Redesigning a minibinder against an endonuclease, one replacement at a time

The target is an endonuclease from Methanospirillum; the sequence used here may be only one domain of it. The binder is a minibinder of 74 residues. Every structure and every effect on binding described below is computed by a structure prediction model, and none has been measured in a laboratory.

Target sequence: MRSTNSNYWTRRTAEYSARDYLVDHGYTVIRVAESHTHEPVGINLIAWKKDGNVLFICARSIRRGSIKTDIEALSKLVQSSRYPGSVEYWVRYKAGWRRYLVDAGGAIPLPVLL

Starting binder sequence: SEEEEELLKIAQAVVAIHAEGYKDVTVESLTMEEKIKETENSGVYIMRTSKGDRYLLIIKDGEASIIVLEKVNQ

The predicted pose of the binder on its target:
């Protein structure tokens, strides 16, 4: 039996895991406050290195049948918003991350992280 | 001057924050906490209010938008 609170906790777990990975790899990371995330899919992490590209990340735990729908929503977000950096979708699996670079036309898979 | 450019960014941020419905933020209450990235017509900045609210100001090709990072009273 799933609830809104269950989705909240799984999303926070994915956010923290992605943040920890990024910090371990030299990024400064800011979490976007959950109280202002009104859409089912949106940017929840912003990460950068000094003088580097800025990453706008939607990090989520895997859900059945969600990847295509989430990519479509993020692609629409990219179409309607102008991000001065890269928009990425990170999907948390039990054993690692599936990642995608998202643009207005869709998404390109990035290397899997373990 | 650098001070004038920063004031312009603060004004742009206030306009964008008001557009999102947060009308109690003023130019006098908002400061630039960090410049994450800046180019001629684009940038990413962390803005902080005197109350401690934090916003990400995004400027892309002269157009400003905002992501709410943290709200103290929520």
């Amino acid at each position: 039996m799933r609830s809104t609170n269950s989705n909240y906790w799984t999303r926070r777990t994915a956010e923290y895991s992605a943040r920890d990975y990024l910090v371990d790899h030299g990024y400064t990371v800011i979490r976007v406050a959950e109280s202002h995330t009104h859409e089912p899919v949106g940017i929840n992490l912003i990460a950068w290195k000094k003088d580097g590209n800025v990453l706008f990340i939607c990090a989520r735990s895997i859900r059945r049948g969600s990847i295509k729908t989430d990519i479509e929503a993020l692609s629409k977000l990219v179409q309607s918003s102008r991000y001065p950096g890269s928009v990425e979708y990170w999907v948390r699996y039990k054993a690692g991350w599936r990642r995608y670079l998202v643009d207005a036309g869709g998404a390109i898979p990035l290397p899997v992280l373990l | 001057s650098e001070e004038e450019e920063e004031l312009l960014k603060i004004a742009q941020a206030v306009v964008a924050i008001h557009a999102e419905g947060y009308k109690d933020v003023t130019v006098e209450s908002l400061t630039m906490e960090e410049k994450i990235k800046e180019t001629e017509n684009s940038g990413v900045y962390i803005m902080r209010t005197s109350k401690g609210d934090r916003y990400l100001l995004i400027i892309k090709d002269g157009e400003a938008s905002i992501i709410v990072l943290e709200k103290v009273n929520q």

The first variant is L69M. L69 sits on the binder's fourth strand, where its side chain rests against the target's I30 and its backbone hydrogen-bonds with the backbone of the target's A33. Predicted binding is reduced, and the starting design stays the best design so far. With M69 the model no longer settles on a confident placement of the binder. Methionine is nonpolar too, so polarity cannot be the explanation; its longer, more flexible side chain may simply fit less well beside I30.

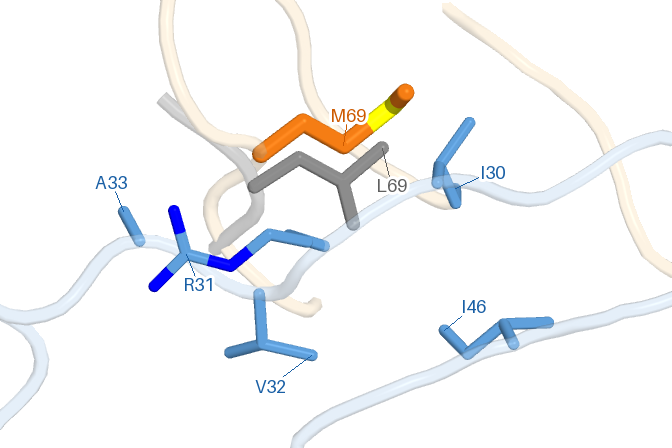
Close-up of L69M, with the old side chain in gray, the new one in orange and target residues, including I30 and A33, in blue. The close-ups each come from a single predicted structure, whose polar contacts are dashed; only those that persist from model to model count as bonds in the text.

The next variant is K37Q, on the binder's first strand. K37 lies against the target's V54. Predicted binding is essentially unchanged, so the replacement is not carried forward. Q37 still lies against V54, while a salt bridge elsewhere, between the binder's D61 and the target's R82, disappears from the model. Glutamine gives up lysine's charge but stays polar, which may be why it brings V54 no clear benefit.

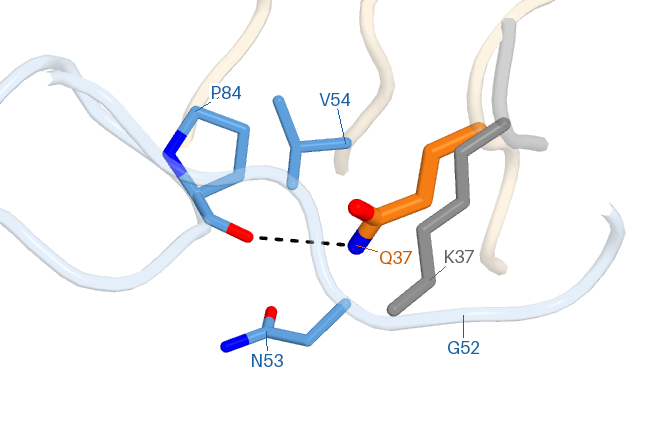
Close-up of K37Q beside the target's V54, P84, G52 and N53.

D61Y changes a loop residue of the binder. D61 forms a salt bridge with the target's R82, its negative charge paired with the arginine's positive one. The variant is expected to be a much weaker binder, and D61 stays. No confident placement remains with Y61. The likely reason is charge: tyrosine is neutral and cannot form a salt bridge with R82.

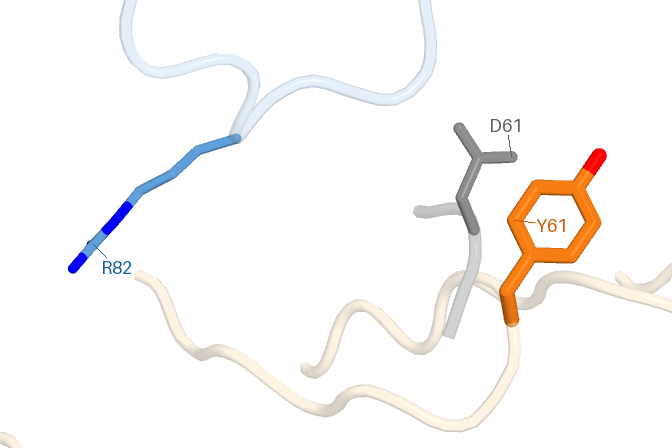
Close-up of D61Y facing the target's R82.

I36F returns to the first strand, where I36 packs against the target's W48. The replacement is predicted to destabilize the complex strongly, and I36 is kept. The model finds no reliable pose for the variant. Phenylalanine is nonpolar and aromatic, which might seem suited to a tryptophan, but it is also bulkier than isoleucine, and the space here may be too tight for it.

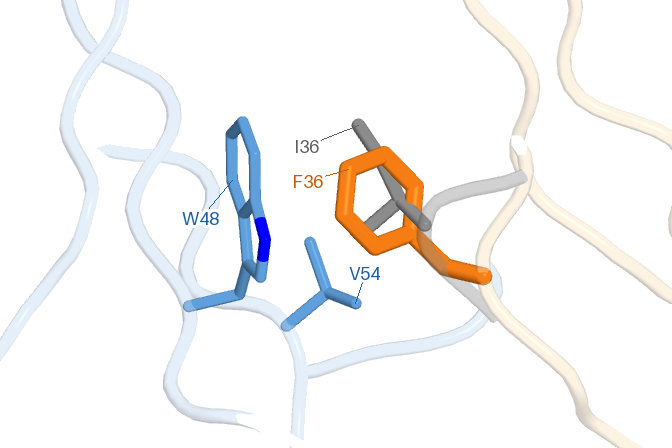
Close-up of I36F near the target's W48 and V54, with the variant laid onto the earlier design's pose.

L69N tests the fourth strand again. As before, L69 covers the target's I30 while its backbone pairs with that of A33. Predicted affinity decreases sharply, and the best design so far keeps its leucine. Confidence in the pose is lost once more. Asparagine is polar and smaller than leucine, so it probably makes a poor partner for the nonpolar I30.

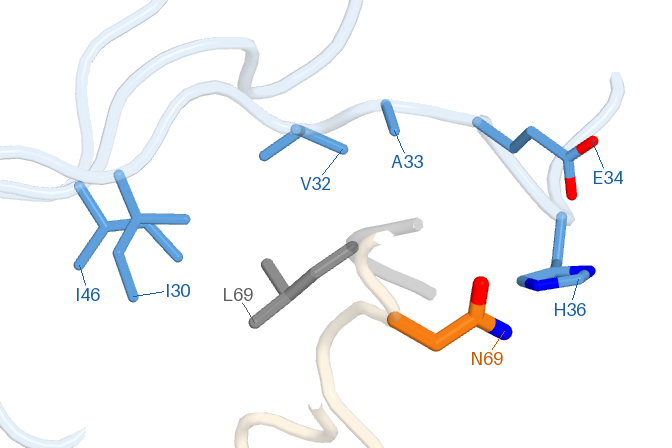
Close-up of L69N with target residues I30, V32, A33, E34, H36 and I46.

E70D is the neighboring position on the same strand. E70 only grazes the target's A33. Predicted binding is improved, and E70D becomes part of the best design so far. Yet D70 makes the same slight contact with A33 that E70 did. The replacement shortens the side chain and keeps its negative charge, but the contacts do not explain the gain.

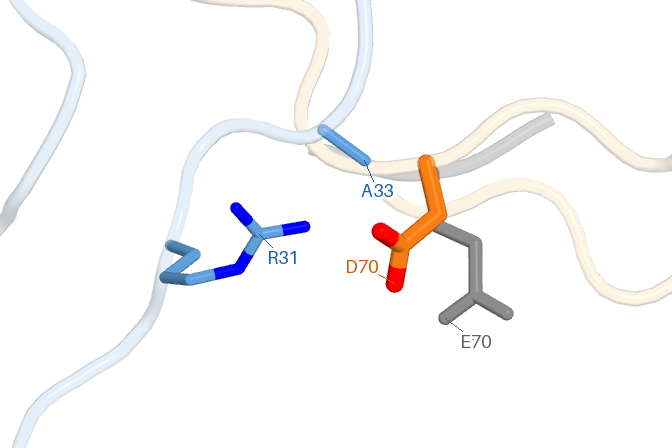
Close-up of E70D near the target's R31 and A33.

E63D makes the same kind of change at the start of the fourth strand. E63 has no steady contact with the target in this design. Predicted affinity decreases, and E63 is retained. D63 makes no steady contact either, but the binder's I58 loses its packing against the target's F56. How a change at 63 would bring that about is not clear from the model.

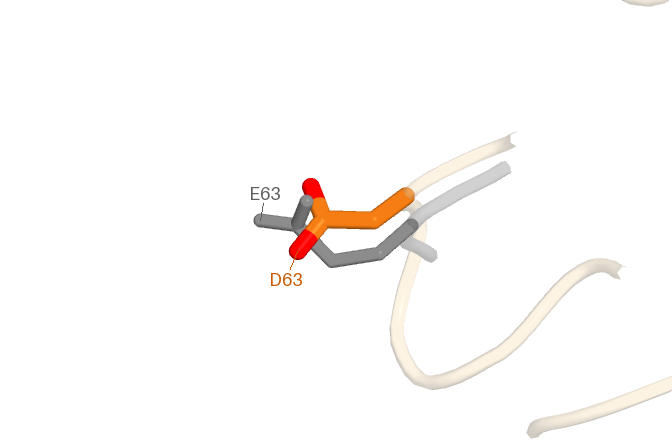
Close-up of E63D, where no target residue is close enough to be drawn.

E34D moves to the first strand of the binder, whose E34 makes only light contact with the target's W48. This variant is predicted to bind far more weakly, and the glutamate stays. The model has no confident pose to offer for it. Aspartate has the same charge but is one carbon shorter, so reach may matter here, though the original contact is so slight that this remains a tentative reading.

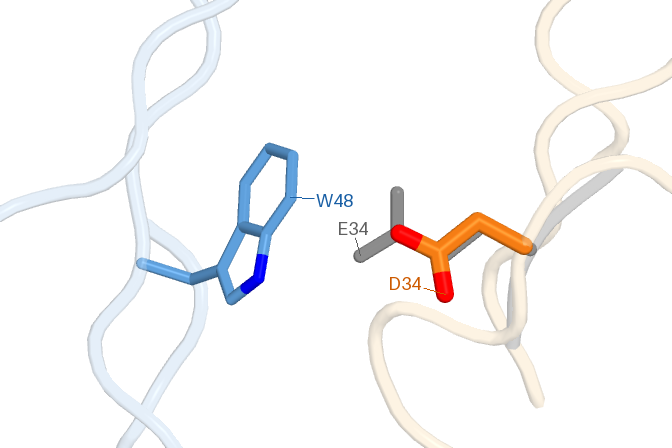
Close-up of E34D on the binder, near the target's W48.

K37M brings another side chain to position 37. In the best design so far, K37 rests on the target's V54 and its side chain hydrogen-bonds to the backbone of the target's G52. The variant is expected to be a stronger binder, and M37 is carried forward. The hydrogen bond is gone, but M37 keeps its place against V54, and the binder's I67 now also packs on the target's I43. A nonpolar side chain probably suits V54 better than a charged lysine or a polar glutamine.

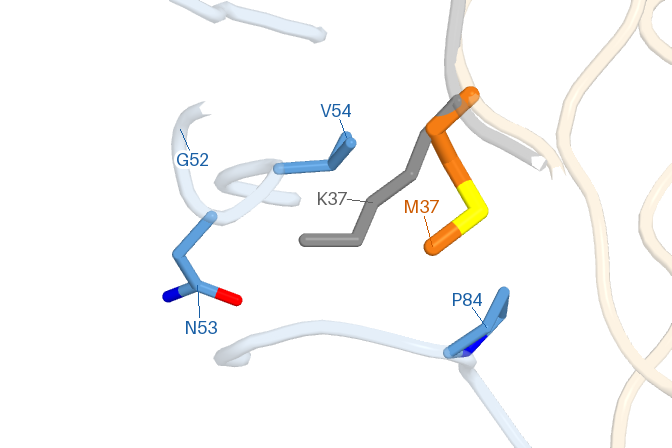
Close-up of K37M beside the target's V54, G52, N53 and P84.

I46V trims a residue on the binder's second strand. The binder's I46 packs against the target's I30. The replacement is predicted to stabilize the complex, and V46 joins the best design so far. Its own contact with I30 is looser than before, as expected from a smaller side chain. That makes the improvement hard to account for from contacts alone.

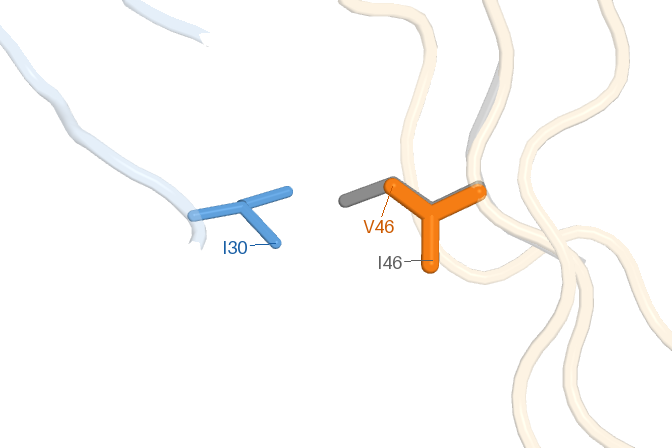
Close-up of I46V on the binder, next to the target's I30.

I36L offers a different side chain opposite the target's W48, which I36 covers. Predicted binding is greatly reduced, and isoleucine stays. L36 still packs on W48, but two contacts elsewhere vanish: the binder's K60 with the target's Y83, and I67 with I43. Leucine matches isoleucine in size and polarity but not in shape, so this position may be sensitive to shape as well as bulk.

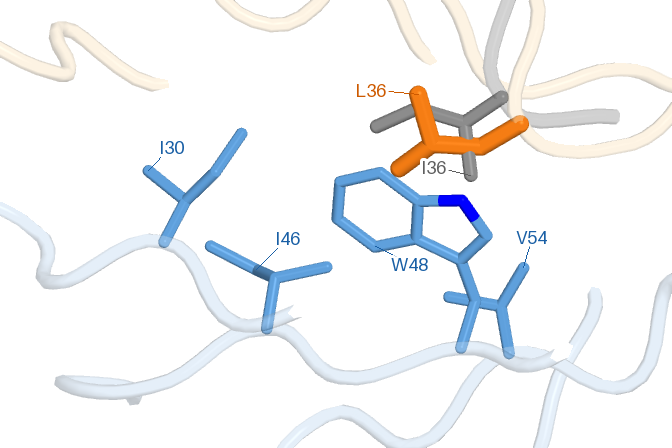
Close-up of I36L with the target's W48, I30, I46 and V54.

M37S + I67V changes two binder residues together. M37 packs on the target's V54 and P84, and I67, on the fourth strand, packs on V32 and I43. The pair is expected to be a much weaker binder, and neither replacement is kept. No confident pose survives. Serine is small and polar, and valine is smaller than isoleucine, so both replacements reduce the nonpolar surface available to the target. The variant cannot show which one does the damage.

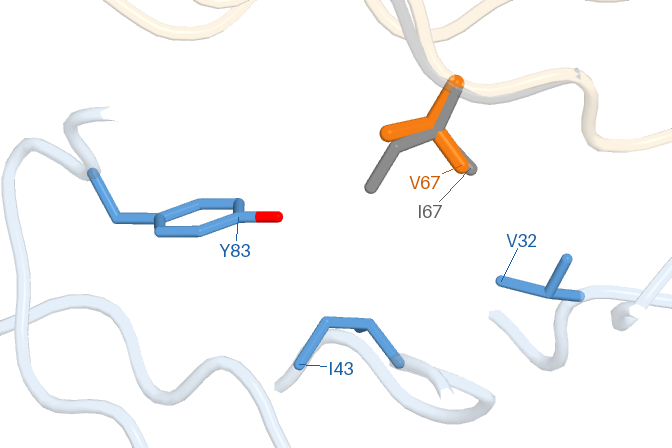
Close-up of the I67V half of M37S + I67V, laid onto the earlier design's pose, with the target's V32, I43 and Y83.

E63D appears again, now in a binder that also carries M37 and V46. Here E63 lightly touches the target's R82. This time predicted affinity is about the same, and the glutamate is retained. D63 forms a salt bridge with R82, as opposite charges allow, but the added contact brings no clear predicted gain. The effect of this replacement evidently depends on the rest of the binder.

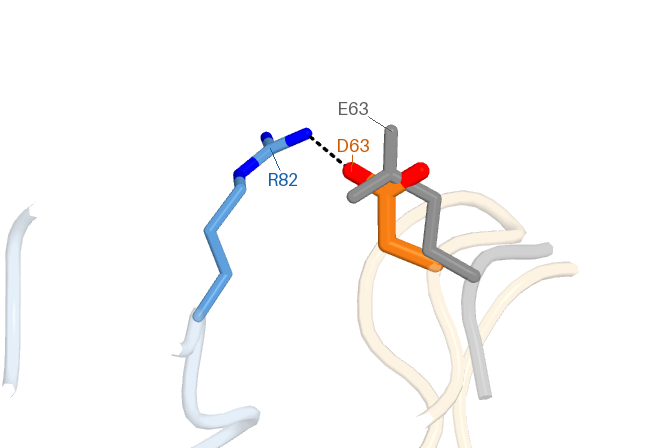
Close-up of E63D in the updated design, near the target's R82.

L69E puts a charged residue where L69 packs on the target's I30 and its backbone bonds with the backbones of A33 and E34. Predicted binding is reduced, and leucine stays. E69 still touches I30, but those backbone hydrogen bonds are lost and the whole pose shifts, with some contacts gained and others given up, including V44 on P84. A negative charge is likely a poor match for nonpolar I30, with the target's own E34 close by.

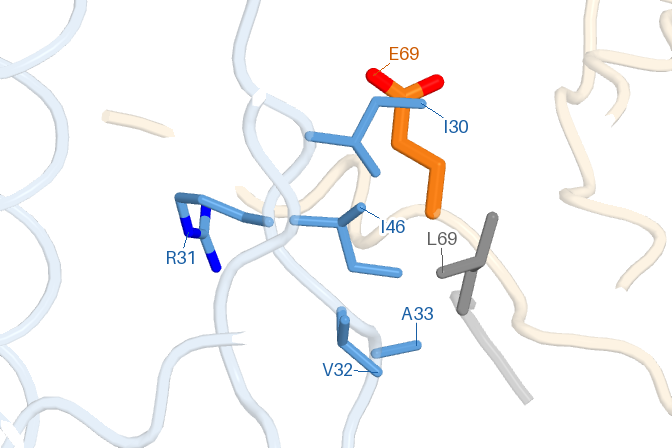
Close-up of L69E with the target's I30, R31, V32, A33 and I46.

E63S removes the charge at position 63, where E63 brushes the target's R82. The variant is predicted to bind about as well as the best design so far, which is left as it was. S63 makes a similarly light contact with R82. Since the glutamate was not firmly engaged, losing its charge may cost little.

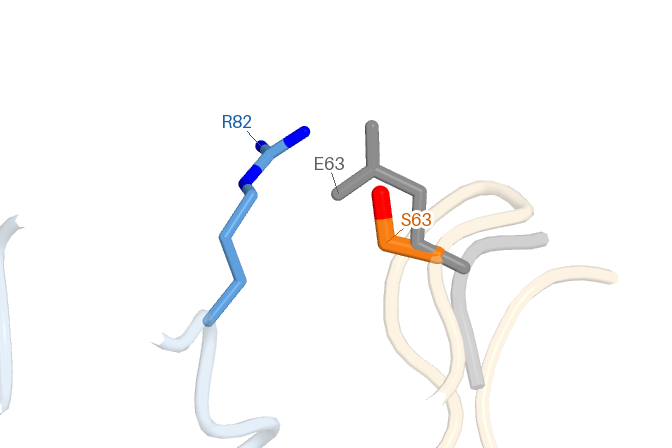
Close-up of E63S near the target's R82.

I58M + L69I alters two strands at once. I58, on the third strand, packs on the target's F56, Y83 and P84; L69 packs on I30 and makes its backbone bonds with A33 and E34. Predicted affinity increases, and both replacements are carried forward. M58 and I69 keep all of these contacts, while K60 loses its packing on Y83. Both new side chains are nonpolar, which fits their surroundings, but the gain cannot be assigned to either one.

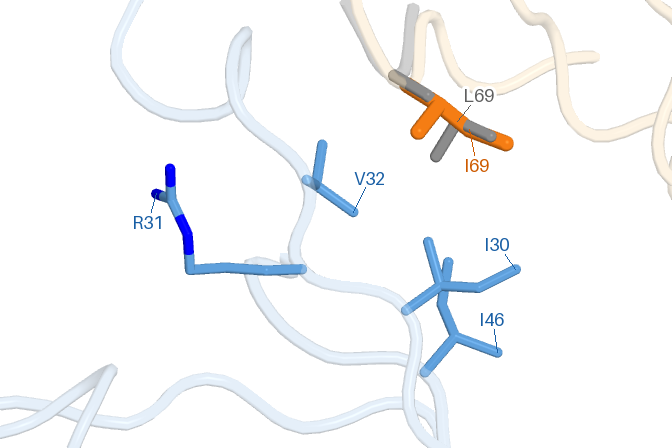
Close-up of the L69I half of I58M + L69I, with the target's I30, R31, V32 and I46.

I69T replaces the new isoleucine, which packs on I30 while its backbone bonds with A33 and E34. The replacement is predicted to destabilize the complex severely, and I69 stays. The model loses its confident pose. Threonine is similar in shape to isoleucine but smaller and more polar, so it probably offers I30 too little nonpolar surface.

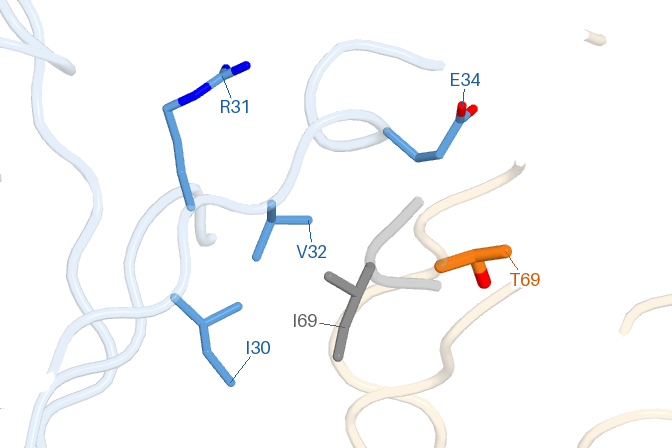
Close-up of I69T, laid onto the earlier design's pose, with the target's I30, R31, V32 and E34.

The overall best design is therefore the one carrying K37M, I46V, I58M, L69I and E70D. It is predicted to bind far better than the starting design, with a confident pose.

Final binder sequence: SEEEEELLKIAQAVVAIHAEGYKDVTVESLTMEEKIMETENSGVYVMRTSKGDRYLLMIKDGEASIIVIDKVNQ

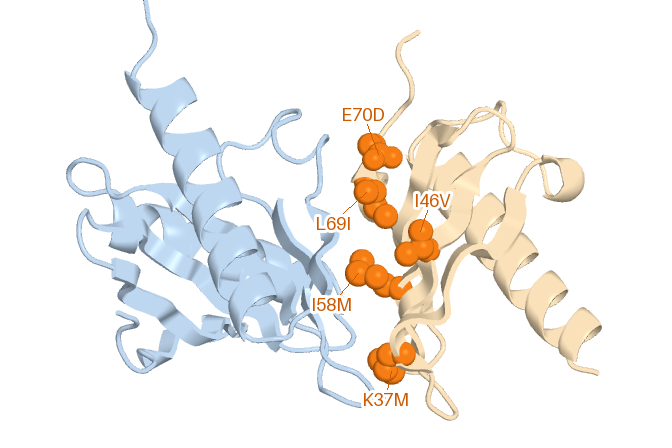
The whole final complex, with the target in pale blue, the binder in pale orange and the side chains that differ from the start as orange spheres.

What does this target want from a binder? The predictions favor a nonpolar face with acidic residues at its edge. Position 69 needs a nonpolar side chain against I30: asparagine, glutamate and threonine all lower predicted binding. Being nonpolar is not enough, since methionine does too; leucine and isoleucine both serve, though isoleucine was tried only alongside I58M. Position 36 favors isoleucine against W48, with both phenylalanine and leucine costly. Position 37 favors methionine over lysine or glutamine beside V54. M58 against F56, Y83 and P84, and I67 against V32, I43 and F56, complete the nonpolar contacts, though neither was tested alone.

Near R82, the predictions favor keeping the acid at 61 and avoiding tyrosine there. Position 63 is more forgiving, although its aspartate did worse in an earlier version of the binder. Glutamate is the safer choice at 34. Aspartate at 70 and valine at 46 are also favored, for reasons the contacts leave open.